Biochemist: The target is an SsgA family sporulation/cell division regulator from Actinospica: MSTMTECLTAHLIIDQEAGVDFTITASYDVTDPYAVRLDFPVLGPDGHLLNWVFGRALLDEGLSGPAGEGDVHVWPCGPDLVMLELCSETGSALMALPARQVRAFLFLSYAEVPPGYEGDYIEIDRLLHDLTDRA

The starting binder is a nanobody, with both chains numbered sequentially: QVQLQESGGGLVQSGGSLRLSCAASRNILSFLMTGWYRQAPGNQRELVASILIDGKITYVDSVKGRFTISRDIAENTVYLQMNSLNPEDTAVYYCKGVTLDPLPLQNYWGKGTQVTVSS

Predicted complex (target, then binder):
């Protein structure tokens, strides 16, 4: 089973202060081929790293124009940055990501499972799992 | 609820040293950033030193080589070791913590501790 990961350098925007820079781990797992996972480098309430899972297509659409799905919104900010907004009932967090890094992550994910072929890969992966589990 | 409590301030002669402590009420690994700011009378609050969750440290130029920020994860405490103090370092020193849980972004400040450097 293959999980591809890449580091994204994020700039968190805080009110009138200089923002905070940190590294997000972006993951793509071929067993969930429609989704991407972002892990933040802080503990969440369950004692694991805070994480968000959302559509790969949403992230890609956000490179070219505003895209939103539920609590996640993505849009370009000039040629070099992509904005990521994470929302909850109590508010939101806004950060900038380098567009080059997001494109590189998507490109690598497409090398694993091309866009439009996610269903086909799920079927192949299930078949391989079935064969190895019967051994 | 996050609480930050500073200690270790006081009066010190020029050239002296102090160590400030900031005790956090939650796991230090839940903070994206922790740091020290200071405010002298009549001035804006300014960054002194910060440490990010990944360990990256930043200092304002005026304290480089004299101050050291560190943290003790097991004790949930952030420290500022201040050496070679001069009267220009006189200020109230504040601990700051930045979290992403819960959303929105939360900025937490301590109440401050006075540092006074006599000439």
């Amino acid at each position: 089973m293959s999980t591809m990961t890449e580091c994204l350098t994020a700039h968190l925007i805080i009110d009138q202060e200089a923002g905070v820079d940190f590294t997000i781990t972006a993951s793509y797992d071929v067993t969930d081929p429609y989704a991407v996972r972002l892990d933040f480098p802080v503990l969440g309430p369950d004692g694991h790293l805070l994480n968000w899972v959302f559509g790969r297509a949403l992230l890609d659409e956000g490179l070219s124009g505003p895209a939103g799905e539920g609590d996640v919104h993505v849009w370009p900010c000039g040629p070099d940055l992509v904005m990521l907004e994470l929302c909850s009932e109590t508010g939101s967090a806004l950060m900038a990501l380098p567009a080059r890094q997001v494109r590189a992550f998507l490109f690598l994910s497409y090398a694993e499972v091309p866009p439009g072929y996610e269903g086909d890969y799920i079927e192949i992966d299930r078949l391989l799992h079935d064969l190895t589990d019967r051994a | 609820q996050v609480q930050l409590q500073e200690s270790g301030g006081g009066l010190v002669q020029s050239g002296g040293s102090l160590r400030l402590s900031c005790a956090a009420s939650r796991n230090i690994l839940s903070f994206l950033m922790t740091g020290w700011y200071r405010q002298a009378p009549g001035n804006q609050r300014e960054l002194v030193a910060s440490i990010l969750i990944d360990g990256k440290i930043t200092y304002v130029d005026s304290v480089k080589g004299r101050f050291t920020i560190s943290r003790d994860i097991a004790e949930n405490t952030v420290y500022l070791q201040m050496n070679s103090l001069n009267p220009e370092d006189t200020a109230v020193y504040y601990c700051k913590g930045v979290t992403l849980d819960p959303l929105p972004l939360q900025n937490y400040w301590g109440k401050g501790t006075q540092v006074t450097v006599s000439s």

Structural biologist: All structures and binding outcomes here are computed rather than measured.

Biochemist: The first trial is M33F/L103I. Binder M33, in CDR1, grazes target V20, and L103, in CDR3, rests against target W52 and S88. How is the predicted favourability of binding affected?

Structural biologist: It is essentially unaffected, so the starting design remains the current lead. F33 still only grazes V20. I103 keeps the W52 contact and hydrogen-bonds through its backbone to target S88 and T90, while binder K96 gains a salt bridge to target D15. Together these bring no clear benefit.

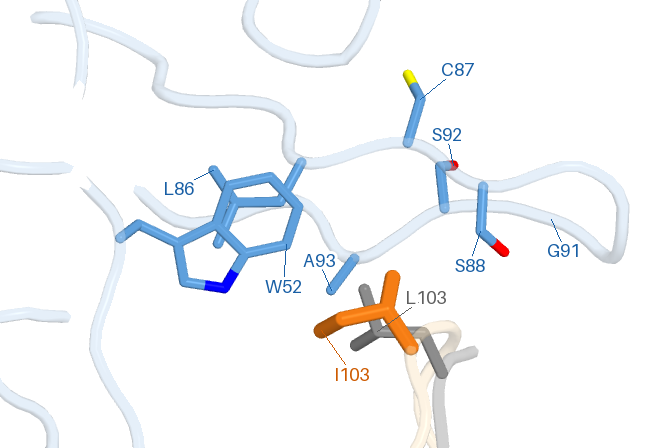
L103I near target W52 and S88, with the old side chain gray, the new one orange and target residues blue. Only one of the repeated predictions is pictured each time, with dashes for its possible hydrogen bonds; only those that persist from model to model count as bonds in the text.

Biochemist: In N27W/L100S, binder N27 in CDR1 brushes target L43, and L100 in CDR3 lies against target F40 and L50. Would you expect this to loosen the hold?

Structural biologist: Yes, the predicted hold loosens greatly, and no reliable complex emerges. Putting a small polar serine against hydrophobic residues is a plausible cause, but the tryptophan could contribute too.

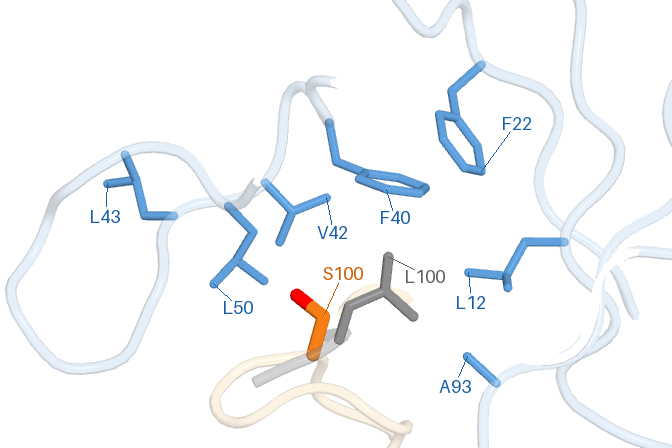
L100S with target F40 and L50.

Biochemist: N27F/L105M changes the same lightly engaged asparagine, plus a CDR3 leucine that contacts target L12. Should I prioritize it?

Structural biologist: No, predicted binding falls. The binder's placement is uncertain, so I cannot tell whether the aromatic ring or the longer, more flexible methionine is responsible.

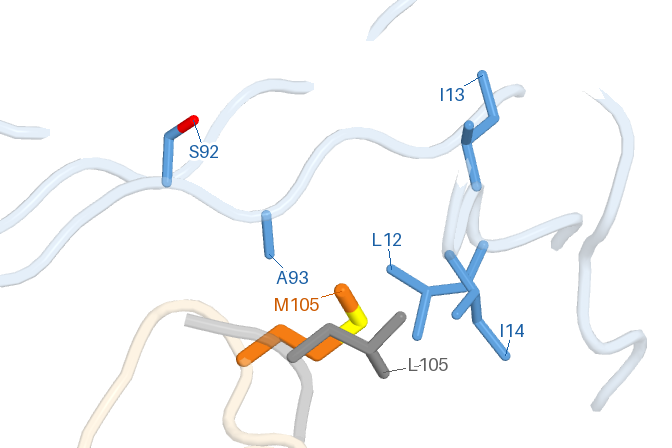
L105M with target L12 and I14.

Biochemist: Binder L32, in CDR1, sits against target V20, F22 and V42. What does L32I do to the computed favourability of binding?

Structural biologist: It stays about the same, and the swap is not kept. I32 retains F22 and V42 but loses V20. This hydrophobic patch appears to accept either isomer.

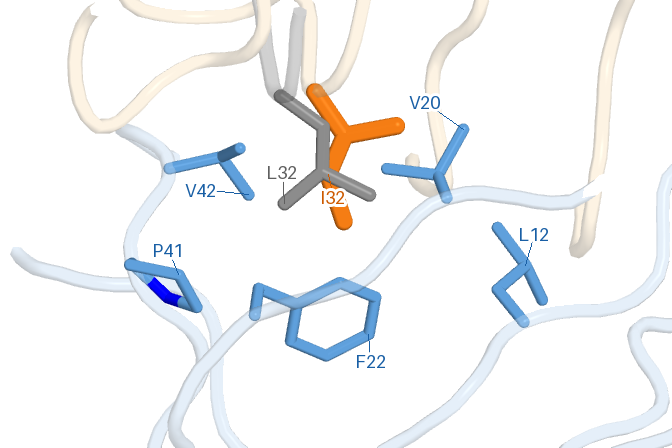
L32I with target V20, F22 and V42.

Biochemist: L100A shortens the binder side chain that meets target F40 and L50. Would you expect a looser hold?

Structural biologist: Yes, it is predicted to loosen, with no dependable binding arrangement. Alanine is still nonpolar, but probably too short to fill the space leucine occupies.

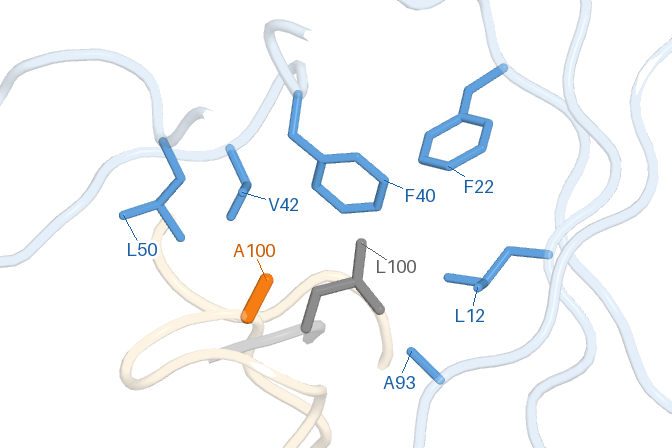
L100A with target F40, V42 and L50.

Biochemist: L100Y offers target F40 and L50 an aromatic ring in place of that leucine. Should I prioritize it?

Structural biologist: No, predicted binding falls sharply, and again the complex is poorly defined. The ring may be too bulky, and its hydroxyl could be costly to bury.

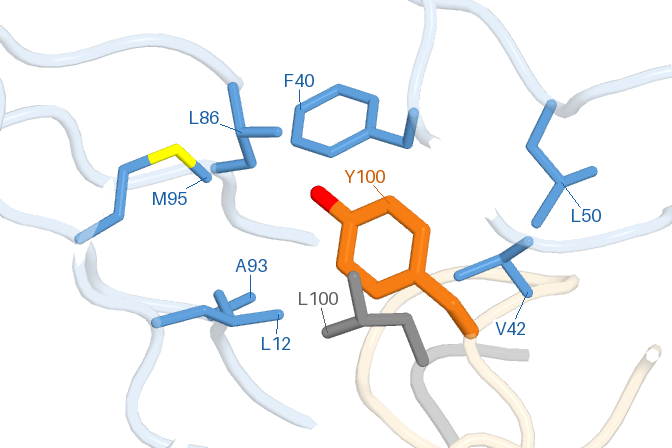
L100Y with target F40, L50 and L86.

Biochemist: Binder L29, in CDR1, leans on target L43, and their backbones share a hydrogen bond. How does L29V affect predicted favourability?

Structural biologist: It goes down. There is no trustworthy structure to inspect, but valine is shorter and branches next to the backbone, so it may fit L43 less well.

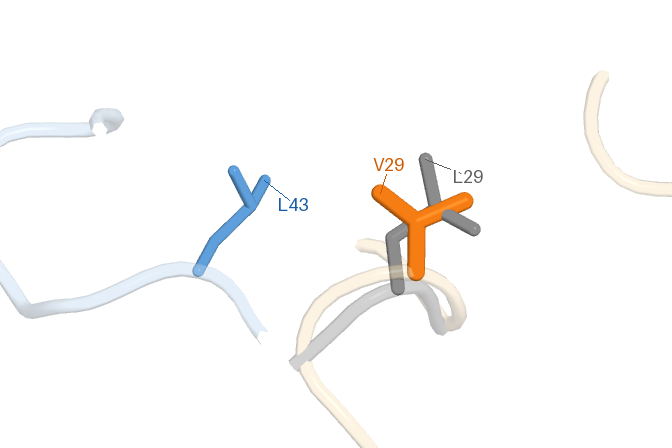
L29V beside target L43.

Biochemist: L100F replaces the binder leucine beside target F40 and L50 with a purely hydrophobic ring. Would you expect that to loosen the hold?

Structural biologist: Yes, the modelled hold loosens, though less than with tyrosine, and the placement is again uncertain. Since both smaller and larger residues lose out, the site probably selects for leucine's size and shape.

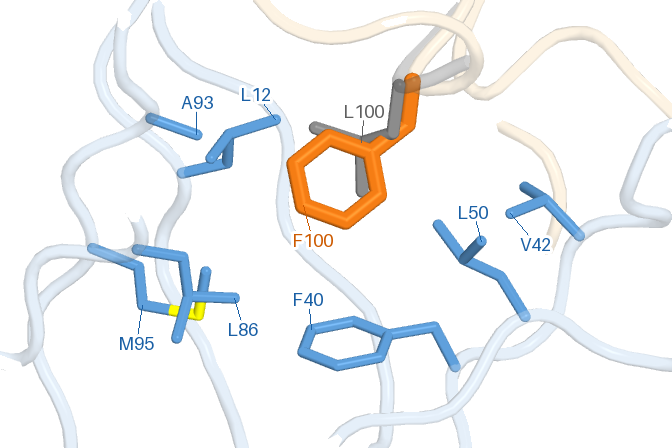
L100F with target F40, L50 and M95.

Biochemist: Binder D54, in CDR2, has no consistent contact with the target. Should I prioritize D54E?

Structural biologist: Yes, predicted binding rises, and this becomes the current lead. E54 lies against target F22 and T23 and hydrogen-bonds to both the backbone and side chain of T23. The charge is unchanged, so the extra methylene probably lets the carboxylate reach a strand that aspartate cannot.

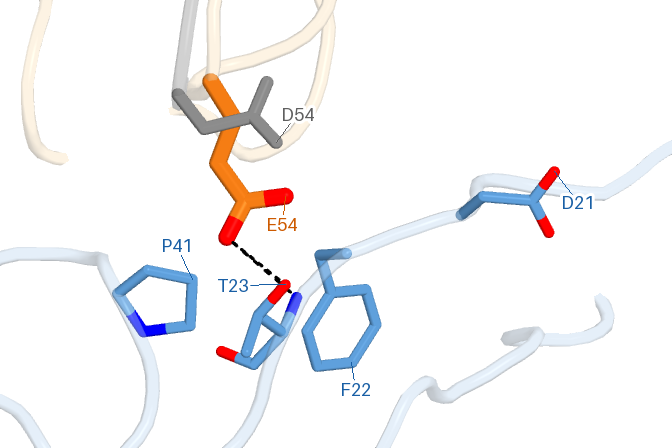
D54E with target F22 and T23.

Biochemist: On that lead comes N27Y/V98M. Binder N27 skims target L43, and V98, in CDR3, contacts target I14. What happens to the computed favourability?

Structural biologist: It drops steeply. Y27 still hardly engages L43, while M98 touches both I14 and target V20. Binder L32 gains contact with V20 and M33 loses it. Methionine might be crowding its neighbours, but the contacts do not explain so large a loss, or separate the swaps.

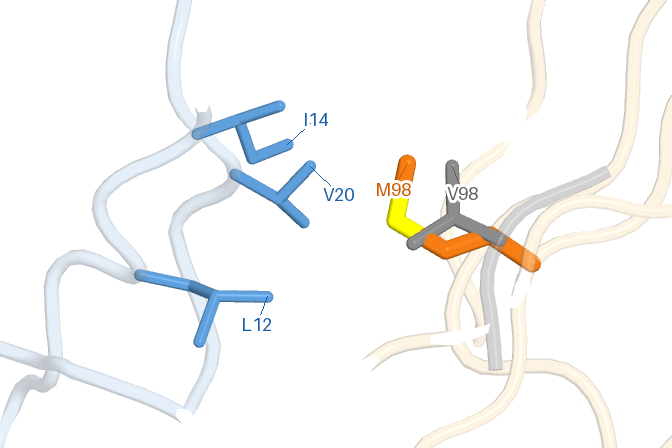
V98M with target L12, I14 and V20.

Biochemist: Next is L103I/L105V. In the current lead, binder L103 contacts target W52, L86 and S88, with a backbone hydrogen bond to T90, and L105 contacts target L12 and I14. Would you expect the hold to loosen?

Structural biologist: No, it is predicted to tighten, and both swaps join E54 in the current lead. I103 adds target S92, and its backbone bond moves to S88. V105 keeps L12 and trades I14 for target A93. Binder K96 gains a salt bridge to target E17, while L100 loses contact with L12. The branched pair may seat CDR3 better against the target's strands. Neither swap earns the credit alone, and L103I made no clear difference alongside M33F.

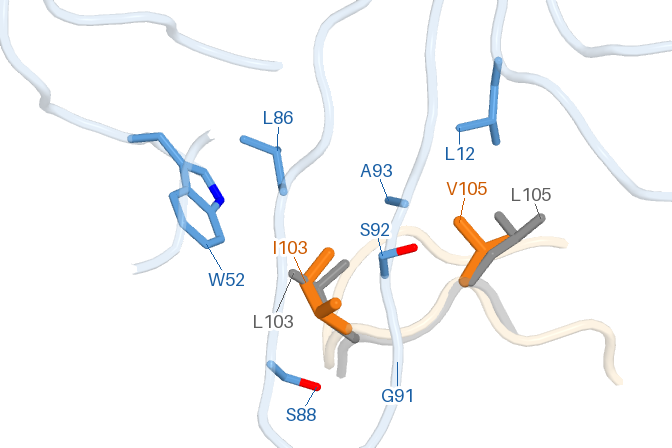
L103I/L105V with target L12, W52, S88 and A93.

Biochemist: Consider E54D/D101R. Binder E54 touches target F22, T23 and P41 and hydrogen-bonds to T23, while D101, in CDR3, lies against target L50. Should I prioritize it?

Structural biologist: No, predicted binding falls a long way, leaving no convincing complex. Returning to aspartate presumably gives up the T23 bonds, but the bulkier, oppositely charged arginine could also do harm.

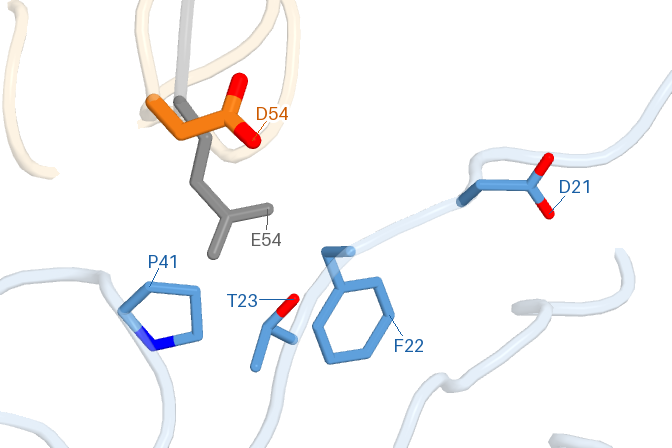
E54D with target F22, T23 and P41.

Biochemist: L29P/K96R alters the binder leucine bonded to target L43 and the CDR3 lysine paired with target E17. How is predicted favourability affected?

Structural biologist: It goes down greatly. P29 loses the backbone bond and scarcely meets L43, while R96 loses the salt bridge and only brushes target I14. Binder E54, V98 and L100 also lose contact with target P41, I14 and L50 respectively, although L100 regains L12. Proline restricts the backbone and has no amide hydrogen, which may unsettle CDR1, but either swap could drive the loss.

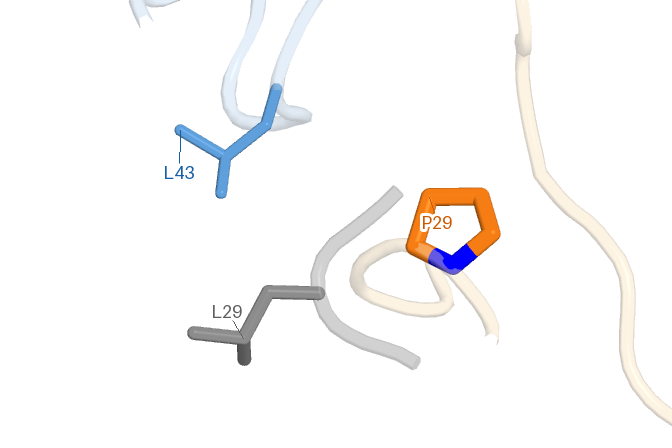
L29P beside target L43.

Biochemist: Binder N107, in CDR3, only grazes target I14 and E17. Would you expect N107K to loosen the hold?

Structural biologist: No, the modelled hold tightens, and K107 is carried into the current lead. It lies against both residues and forms a salt bridge with E17. Lysine seems to suit this loop twice over, offering a hydrocarbon stem to I14 and a positive tip to the acid.

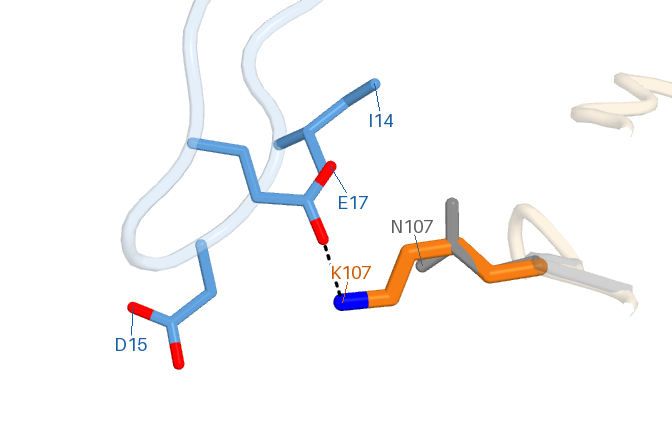
N107K with target I14, D15 and E17.

Biochemist: In L29D/L32I, binder L29 has its side-chain contact and backbone bond with target L43, and L32 touches target F22 and V42. Should I prioritize the pair?

Structural biologist: No, predicted binding falls steeply. Yet D29 keeps both interactions, I32 adds target V20 and P41, and binder L52 also meets V20. The K107 salt bridge shifts from target E17 to D15. Since L32I alone was about neutral on the starting design, I suspect the cost of placing a charge against hydrophobic L43.

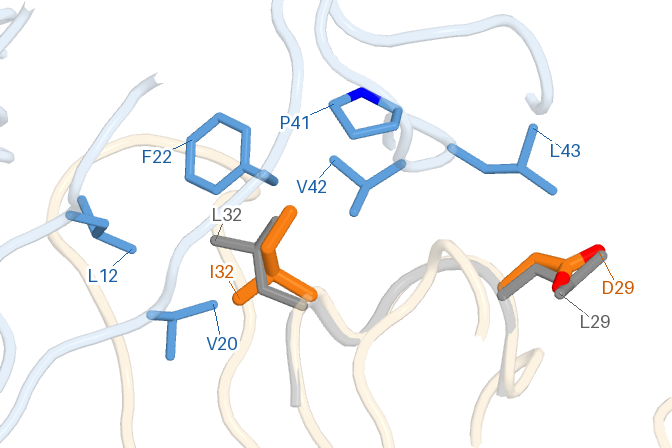
L29D/L32I with target F22, V42 and L43.

Biochemist: L29Y puts a ring in place of the binder leucine that touches and bonds to target L43. What happens to the computed favourability?

Structural biologist: It goes down a great deal. Y29 preserves the contact and the backbone bond, so the contacts do not explain it. As valine also loses ground, leucine's particular shape may matter.

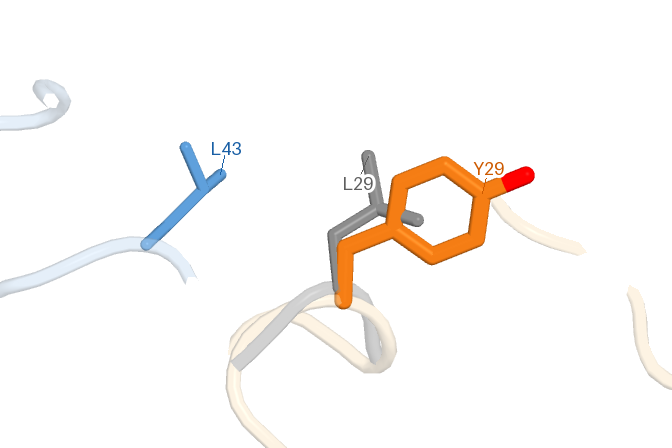
L29Y beside target L43.

Biochemist: L29S/I53V shrinks both that partner of target L43 and a CDR2 isoleucine resting on target P41 and V42. Would you expect a looser hold?

Structural biologist: Yes, it is predicted to loosen, so the current lead stands. S29 and V53 keep the same partners, and the backbone bond survives. Smaller side chains probably bury less hydrophobic surface, though I cannot divide the loss between them.

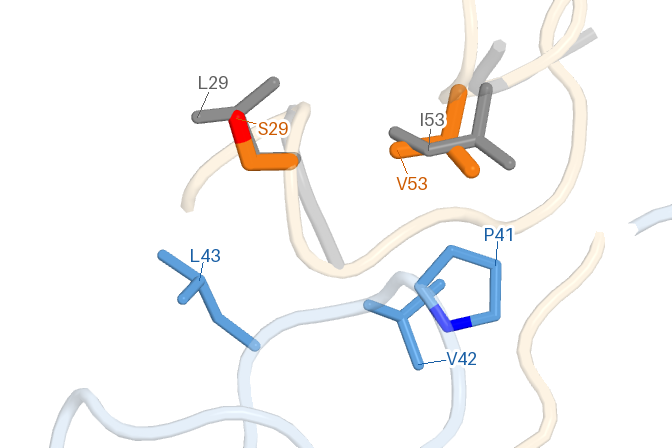
L29S/I53V with target P41, V42 and L43.

Biochemist: Which design is best overall?

Structural biologist: The one carrying D54E/L103I/L105V/N107K, which has a confidently modelled interface and is predicted to bind far better than the start: QVQLQESGGGLVQSGGSLRLSCAASRNILSFLMTGWYRQAPGNQRELVASILIEGKITYVDSVKGRFTISRDIAENTVYLQMNSLNPEDTAVYYCKGVTLDPIPVQKYWGKGTQVTVSS

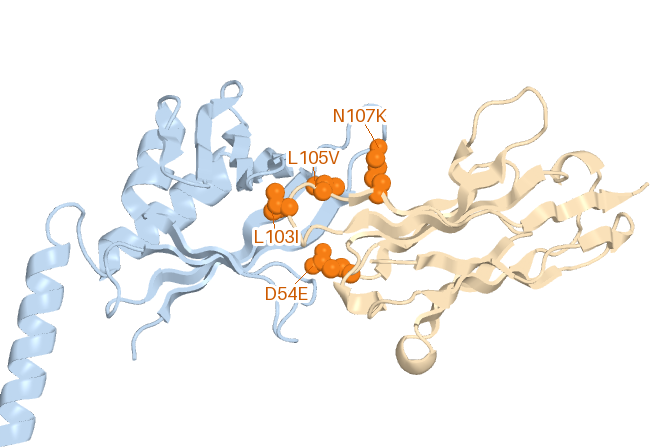
The final complex, with the target pale blue, the binder pale orange and side chains that differ from the start as orange spheres.

Biochemist: What does this target want from a binder?

Structural biologist: The predictions favor a well-fitted aliphatic surface with polar partners in reach. Keep binder L100 against target F40 and L50, and L29 against target L43, since every design replacing either fares worse. Binder position 32 accepts leucine or isoleucine against target F22 and V42, with I53 nearby on target P41 and V42. In CDR3, I103 and V105 are favored as a pair, meeting target W52, L86, L12 and A93, while P104 covers target T90 through S92.

For polar contacts, the predictions favor glutamate at binder 54, long enough to reach target T23, and lysine at 107, joining K96 at target E17.

They disfavor shrinking L29 or L100, or making either aromatic, and probably polar or charged replacements too. Aromatics at binder 27 appear only in losing pairs, so they are suspect but never isolated. Keeping or adding contacts does not by itself bring better predicted binding; each side chain seems to need the right length, shape and polarity for its site.